# Mutating an antibody Fv against a DUF3850 domain-containing protein

The surface this antibody Fv covered on its target, a DUF3850 domain-containing protein, consisted of several strands, their neighbouring loops and a little of a helix, with a mix of hydrophobic, polar and charged side chains. All structures and binding effects here came from computation, and none was measured.

Target sequence: MCTVHELKIGPMFFSEVLSGNKKAEFRINDREFKCGDFLMLREWEGEYTGNQFIVRITHILEVSNLVSDCSNWVMLSIEPINDQSASVKG

Starting Fv: VH: QVQLVQSGAEVKKPGASVKVSCKASGYTFTTYPINWVRQAPRQGLEWMGMIGLKSGTTRYAQKFKDRVTMTRDTSTSTVYMELSSLRSEDTAVYYCAREGTYKGVSIPFAYWGQGTLVTVSS VL: DIVMTQTPLSLSVTPGQPASISCRSSESLNPELRALLLYWYLHKPGQPPQLLIYLASNRFSGVPDRFSGSGSGTDFTLKISRVEAEDVGVYYCMQQINWLSTFGGGTKVEIK

HC and LC mark the binder's heavy and light chains, numbered sequentially along each chain. Each variant was built on and compared with the reference, meaning the best design up to that point.

## HC V105->L/A110->G

Both positions lay in CDR-H3, and their original contacts were unknown because the starting Fv could not be placed reliably on the target. Predicted binding was much stronger, and this variant became the reference. HC L105 rested against target V4, while HC G110 made no lasting contact. The longer side chain may have reached a hydrophobic spot, or glycine may have relaxed the loop, but their effects were not separated.

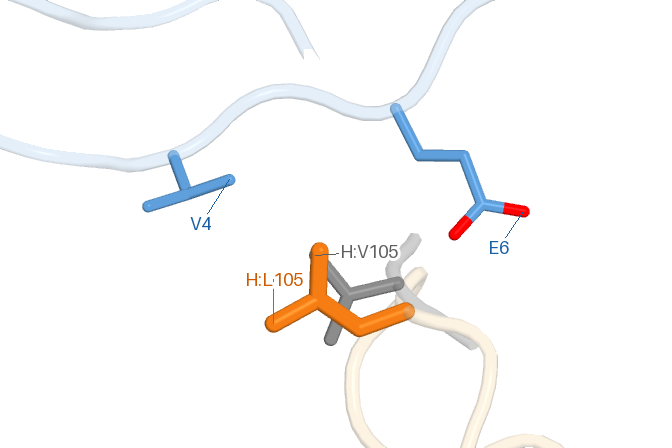
HC V105->L beside target V4 and E6, with the old side chain gray, the new one orange and target residues blue. Each close-up shows one of several predicted models, with close polar atoms joined by dashes; the description keeps to bonds found in a majority of the models.

## HC S106->D

This CDR-H3 serine hydrogen-bonded to target E6 through both backbone and side chain. The variant scored far below the reference and had no dependable binding mode. Placing a carboxylate beside that glutamate probably turned an attraction into a repulsion.

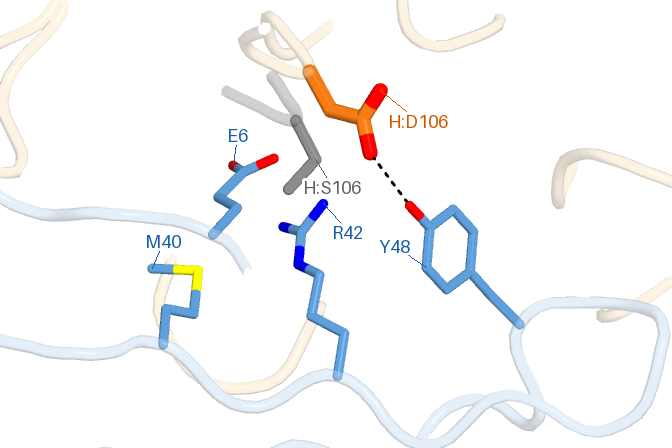
HC S106->D with target E6, M40, R42 and Y48.

## HC G104->I

The glycine, also in CDR-H3, only grazed target E6. Isoleucine was predicted to be very harmful, leaving the Fv without a clear placement. So faint a contact hardly explained this; perhaps the loop could not accommodate a β-branched residue.

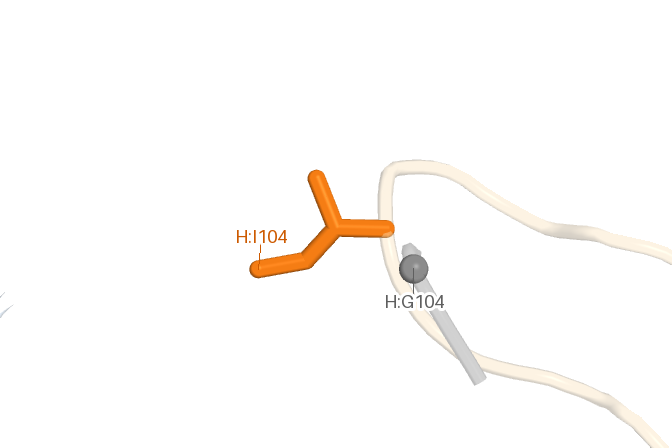
HC G104->I, with no target residue near enough to draw.

## HC P33->Q

In CDR-H1, the proline lay against target Y48. Predicted binding was weaker with glutamine. It hydrogen-bonded to the backbone of target Y48, but HC T31 lost its own backbone bond to that residue, and several LC contacts rearranged. Proline's rigidity may have held the loop in register.

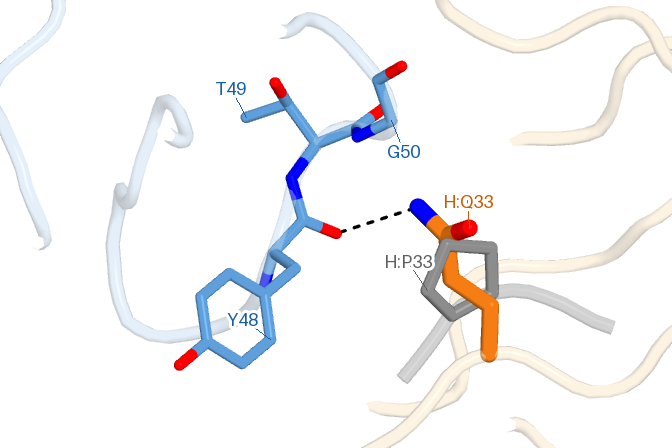
HC P33->Q near target Y48, T49 and G50.

## HC K54->H

This CDR-H2 lysine leaned on target G46 and E47, and its backbone hydrogen-bonded to the latter. The histidine variant scored below the reference. Both interactions with target E47 survived, but the contact with target G46 disappeared, as did one between HC-distant LC N98 and target V88. A flexible cation likely suited this acidic loop better than a mostly neutral ring.

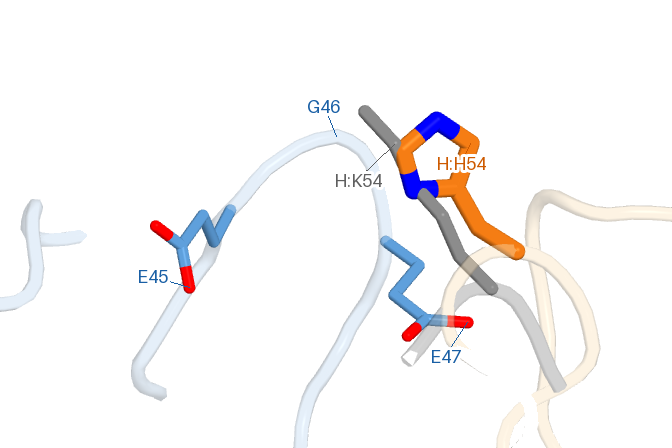
HC K54->H alongside target E45, G46 and E47.

## HC G104->K/S106->N

HC G104 had skimmed target E6, and HC S106 had hydrogen-bonded to it. Together the mutations were predicted to be harmful. The lysine formed no salt bridge, while the asparagine kept the backbone bond and touched target R42 but lacked serine's side-chain bond. That loss was a plausible cost, although replacing the glycine could also have mattered.

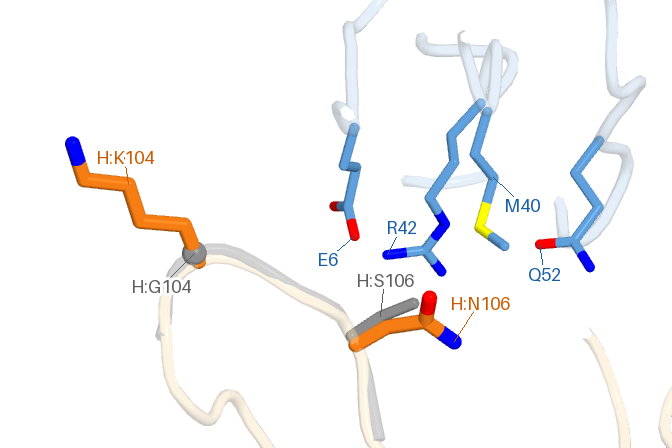
HC G104->K/S106->N with target E6, M40, R42 and Q52.

## LC L36->D

This CDR-L1 leucine sat against target V4 and F38. With aspartate, predicted binding was far weaker, and no convincing complex emerged. Burying a charge against nonpolar side chains carries a desolvation penalty, which was the likely problem.

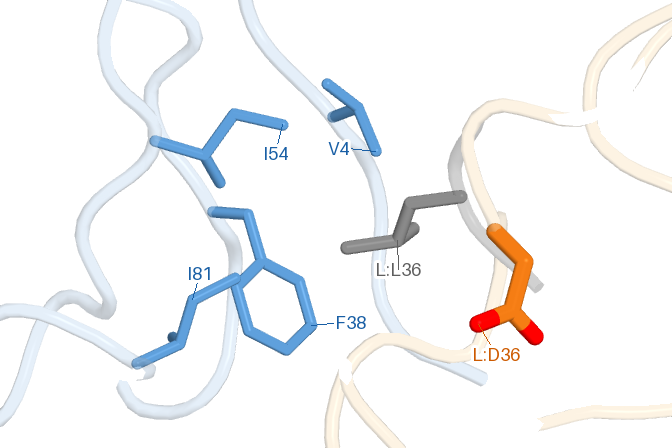
LC L36->D among target V4, F38, I54 and I81.

## HC Y32->H/G104->E

HC Y32 in CDR-H1 contacted target Y48, while HC G104 scarcely reached target E6. The pair scored below the reference. Histidine still met target Y48, and glutamate only brushed target E6 and R31. HC S106 gained a hydrogen bond to target R42, while LC N98 left target V88. Either the smaller ring or an acid near target E6 could have been responsible.

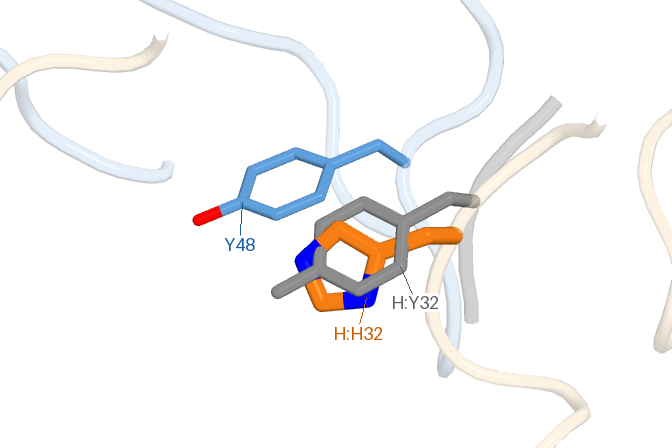
HC Y32->H next to target Y48.

## HC L105->V/LC W99->Y

HC L105 touched target V4. LC W99, in CDR-L3, lay against target G50 and S87 and hydrogen-bonded to the latter's backbone. The combination was predicted to be strongly harmful, and the binding mode became uncertain. Restoring valine may have undone the earlier gain, but shrinking the tryptophan was also a possible cause.

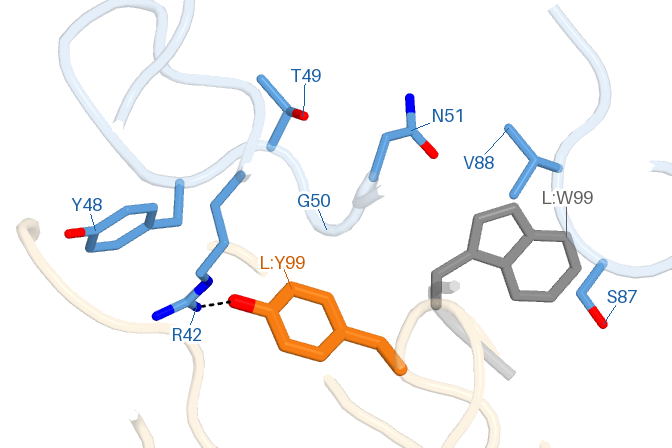
LC W99->Y amid target residues including G50, N51, S87 and V88.

## LC L33->H

This CDR-L1 leucine nestled against target I54, I81 and Q84. Histidine scored far below it and gave no trustworthy placement. A polar ring was presumably a poor partner for the target's isoleucines.

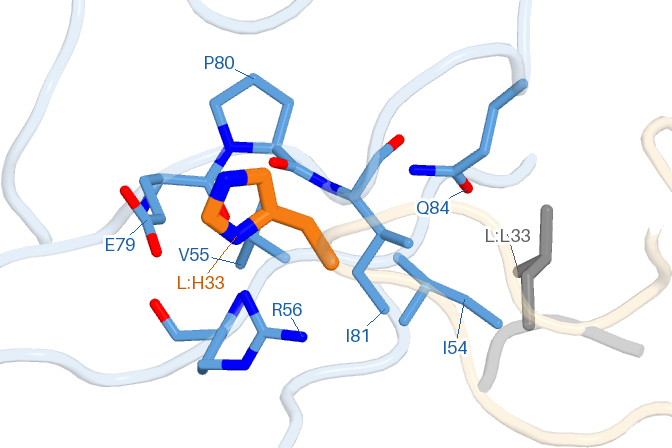
LC L33->H, overlaid on the reference pose, near target residues including I54, I81 and Q84.

## HC T31->S/E99->D

HC T31 in CDR-H1 touched target W44 and shared a backbone hydrogen bond with target Y48. HC E99 in CDR-H3 formed a salt bridge with target R42, though it also lay near the like-charged target E6. Shortening both made predicted binding weaker. Each retained only glancing contacts, and packing thinned elsewhere, although LC W99 picked up target Y48. These conservative mutations apparently kept the chemistry but sacrificed reach, and neither could be blamed alone.

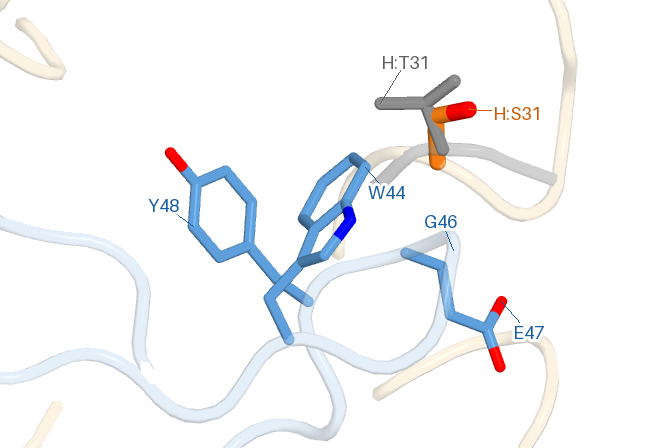
HC T31->S with target W44, G46, E47 and Y48.

## HC G52->R

This CDR-H2 glycine made only marginal contact with target E47. Arginine scored above the reference and was carried forward. It formed salt bridges with target E45 and E47 and lay along target E47 and T49. Elsewhere, the changes included a new backbone bond between LC W99 and target G50. The long cation probably filled unused space while complementing the loop's negative charge.

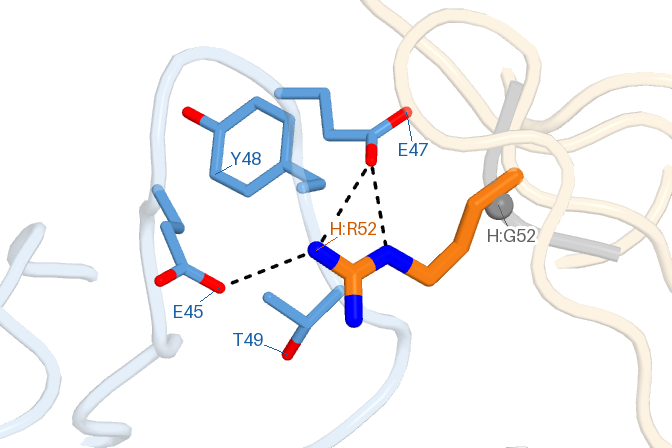
HC G52->R with target E45, E47, Y48 and T49.

## LC N30->S

The asparagine, in CDR-L1, rested on target I81. Serine was predicted to be harmful. It held no stable target contact, and HC S106 lost its side-chain bond to target E6. Serine may simply have been too short, with the effect spreading across the interface.

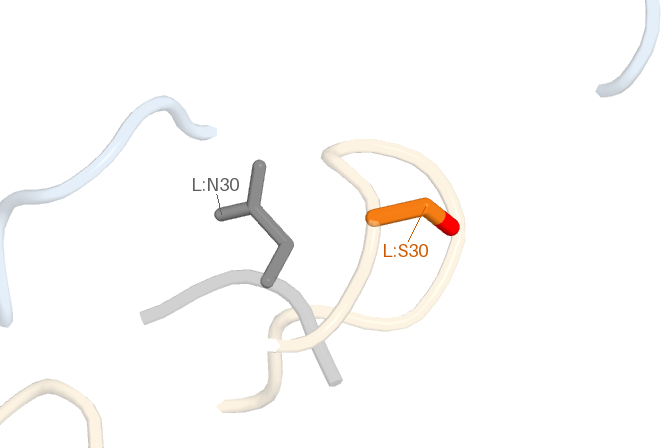
LC N30->S, with the reference binder overlaid on the new pose and no target residue within drawing distance.

## HC R52->N/R59->P

Within CDR-H2, HC R52 bridged target E45 and E47, whereas HC R59 just brushed target N51. Predicted binding became much weaker, with no reliable complex to inspect. Removing the salt bridges probably hurt, and proline may also have distorted the backbone.

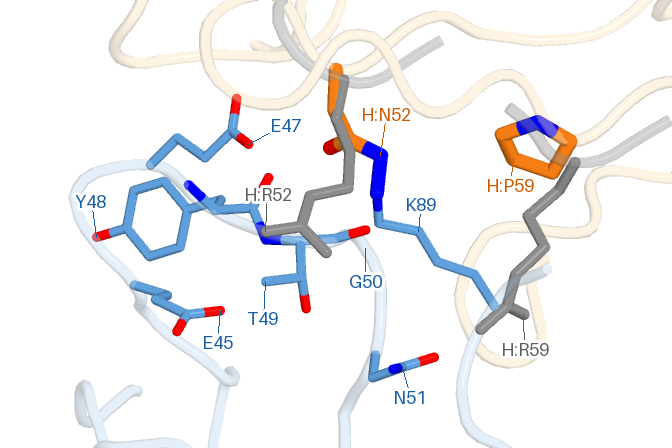
HC R52->N/R59->P near target residues including E45, E47, T49 and N51.

## HC R52->L

Here the arginine paired with target E45 and E47 was replaced alone. The variant scored below the reference. Leucine preserved the packing against target E47 and T49 but could form no salt bridges, and some contacts elsewhere lapsed. This suggested that arginine contributed charge as well as bulk.

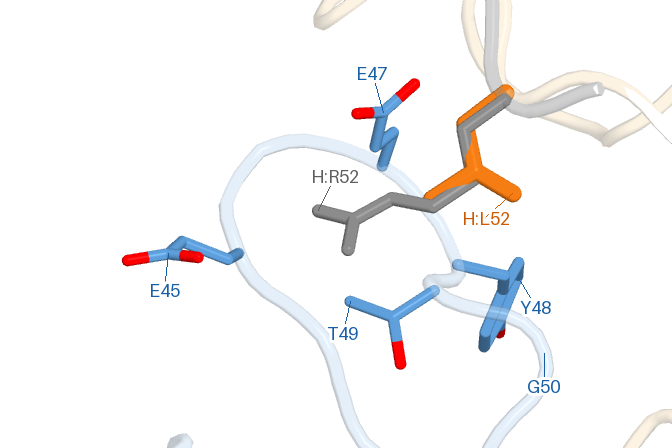
HC R52->L beside target E45, E47, Y48, T49 and G50.

## LC L33->D/L36->F

LC L33 contacted target I54, I81 and Q84, and in this reference LC L36 contacted target F38 and I54. The double mutation was predicted to be severely harmful, and the Fv no longer settled into a credible position. A charge on the hydrophobic patch, crowding by phenylalanine, or both could have explained it.

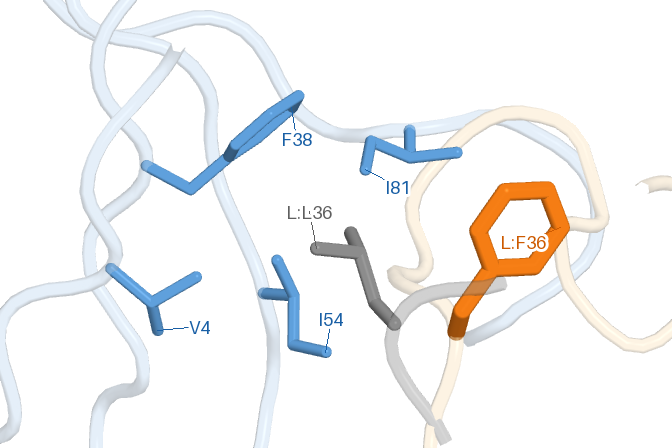
LC L36->F, overlaid on the reference pose, with target V4, F38, I54 and I81.

## LC N98->L

This CDR-L3 asparagine touched target N51 and V88 and hydrogen-bonded to the backbone of target Q52. Predicted binding was stronger with leucine, making this variant the reference. LC L98 reached the helical target residues F14 and L18, still touched target N51, and bonded to target Q52 through its own backbone.

The pose also shifted. LC E32 and LC L33 met target F53 and HC E99 moved away from target E6, while LC N30 lost target I81 and HC S106 lost its side-chain bond. The new hydrophobic packing likely helped, though the repositioning may have contributed.

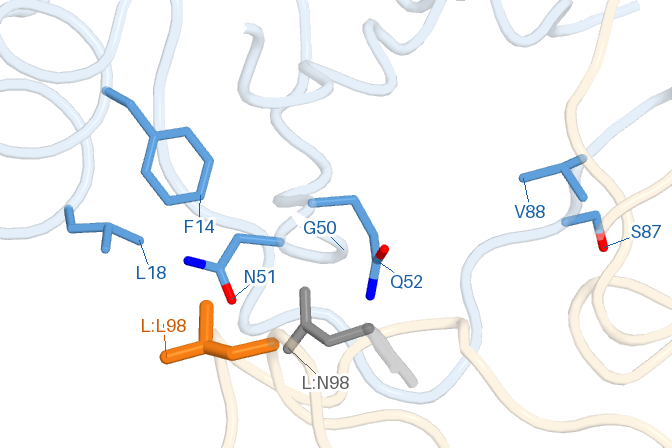
LC N98->L amid target residues including F14, L18, N51 and Q52.

## The design carrying HC G52->R/V105->L/A110->G and LC N98->L

This combination was the best overall. It scored far above the starting Fv and had a confidently modelled interface.

Final Fv: VH: QVQLVQSGAEVKKPGASVKVSCKASGYTFTTYPINWVRQAPRQGLEWMGMIRLKSGTTRYAQKFKDRVTMTRDTSTSTVYMELSSLRSEDTAVYYCAREGTYKGLSIPFGYWGQGTLVTVSS VL: DIVMTQTPLSLSVTPGQPASISCRSSESLNPELRALLLYWYLHKPGQPPQLLIYLASNRFSGVPDRFSGSGSGTDFTLKISRVEAEDVGVYYCMQQILWLSTFGGGTKVEIK

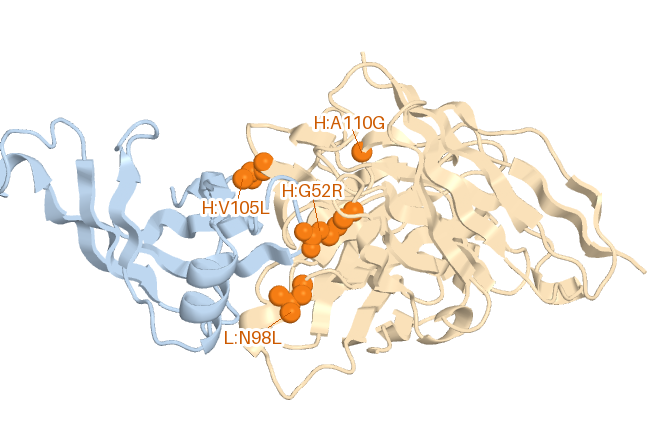
The whole final complex, with the target pale blue, the binder pale orange and side chains that differ from the start as orange spheres.

## What the target wanted from a binder

At the acidic loop, the predictions favored long positive side chains: HC R52 for target E45 and E47, with HC K54 alongside. Target W44 and Y48 were best served by the close packing of HC T31, Y32 and P33. In CDR-H3, the preferred set was HC E99 reaching target R42, a small neutral HC S106 beside target E6, and HC L105 on target V4, accompanied by glycines at HC 104 and 110.

On the LC side, the predictions favored leucines: LC L33 on target F53, LC L36 on target F38, I54 and I81, and LC L98 on target F14 and L18.

They argued against polar or charged replacements for those CDR-L1 leucines, an acid at HC 106, isoleucine at HC 104, removing the positive charges facing the acidic loop, and shortening side chains that already reached the target.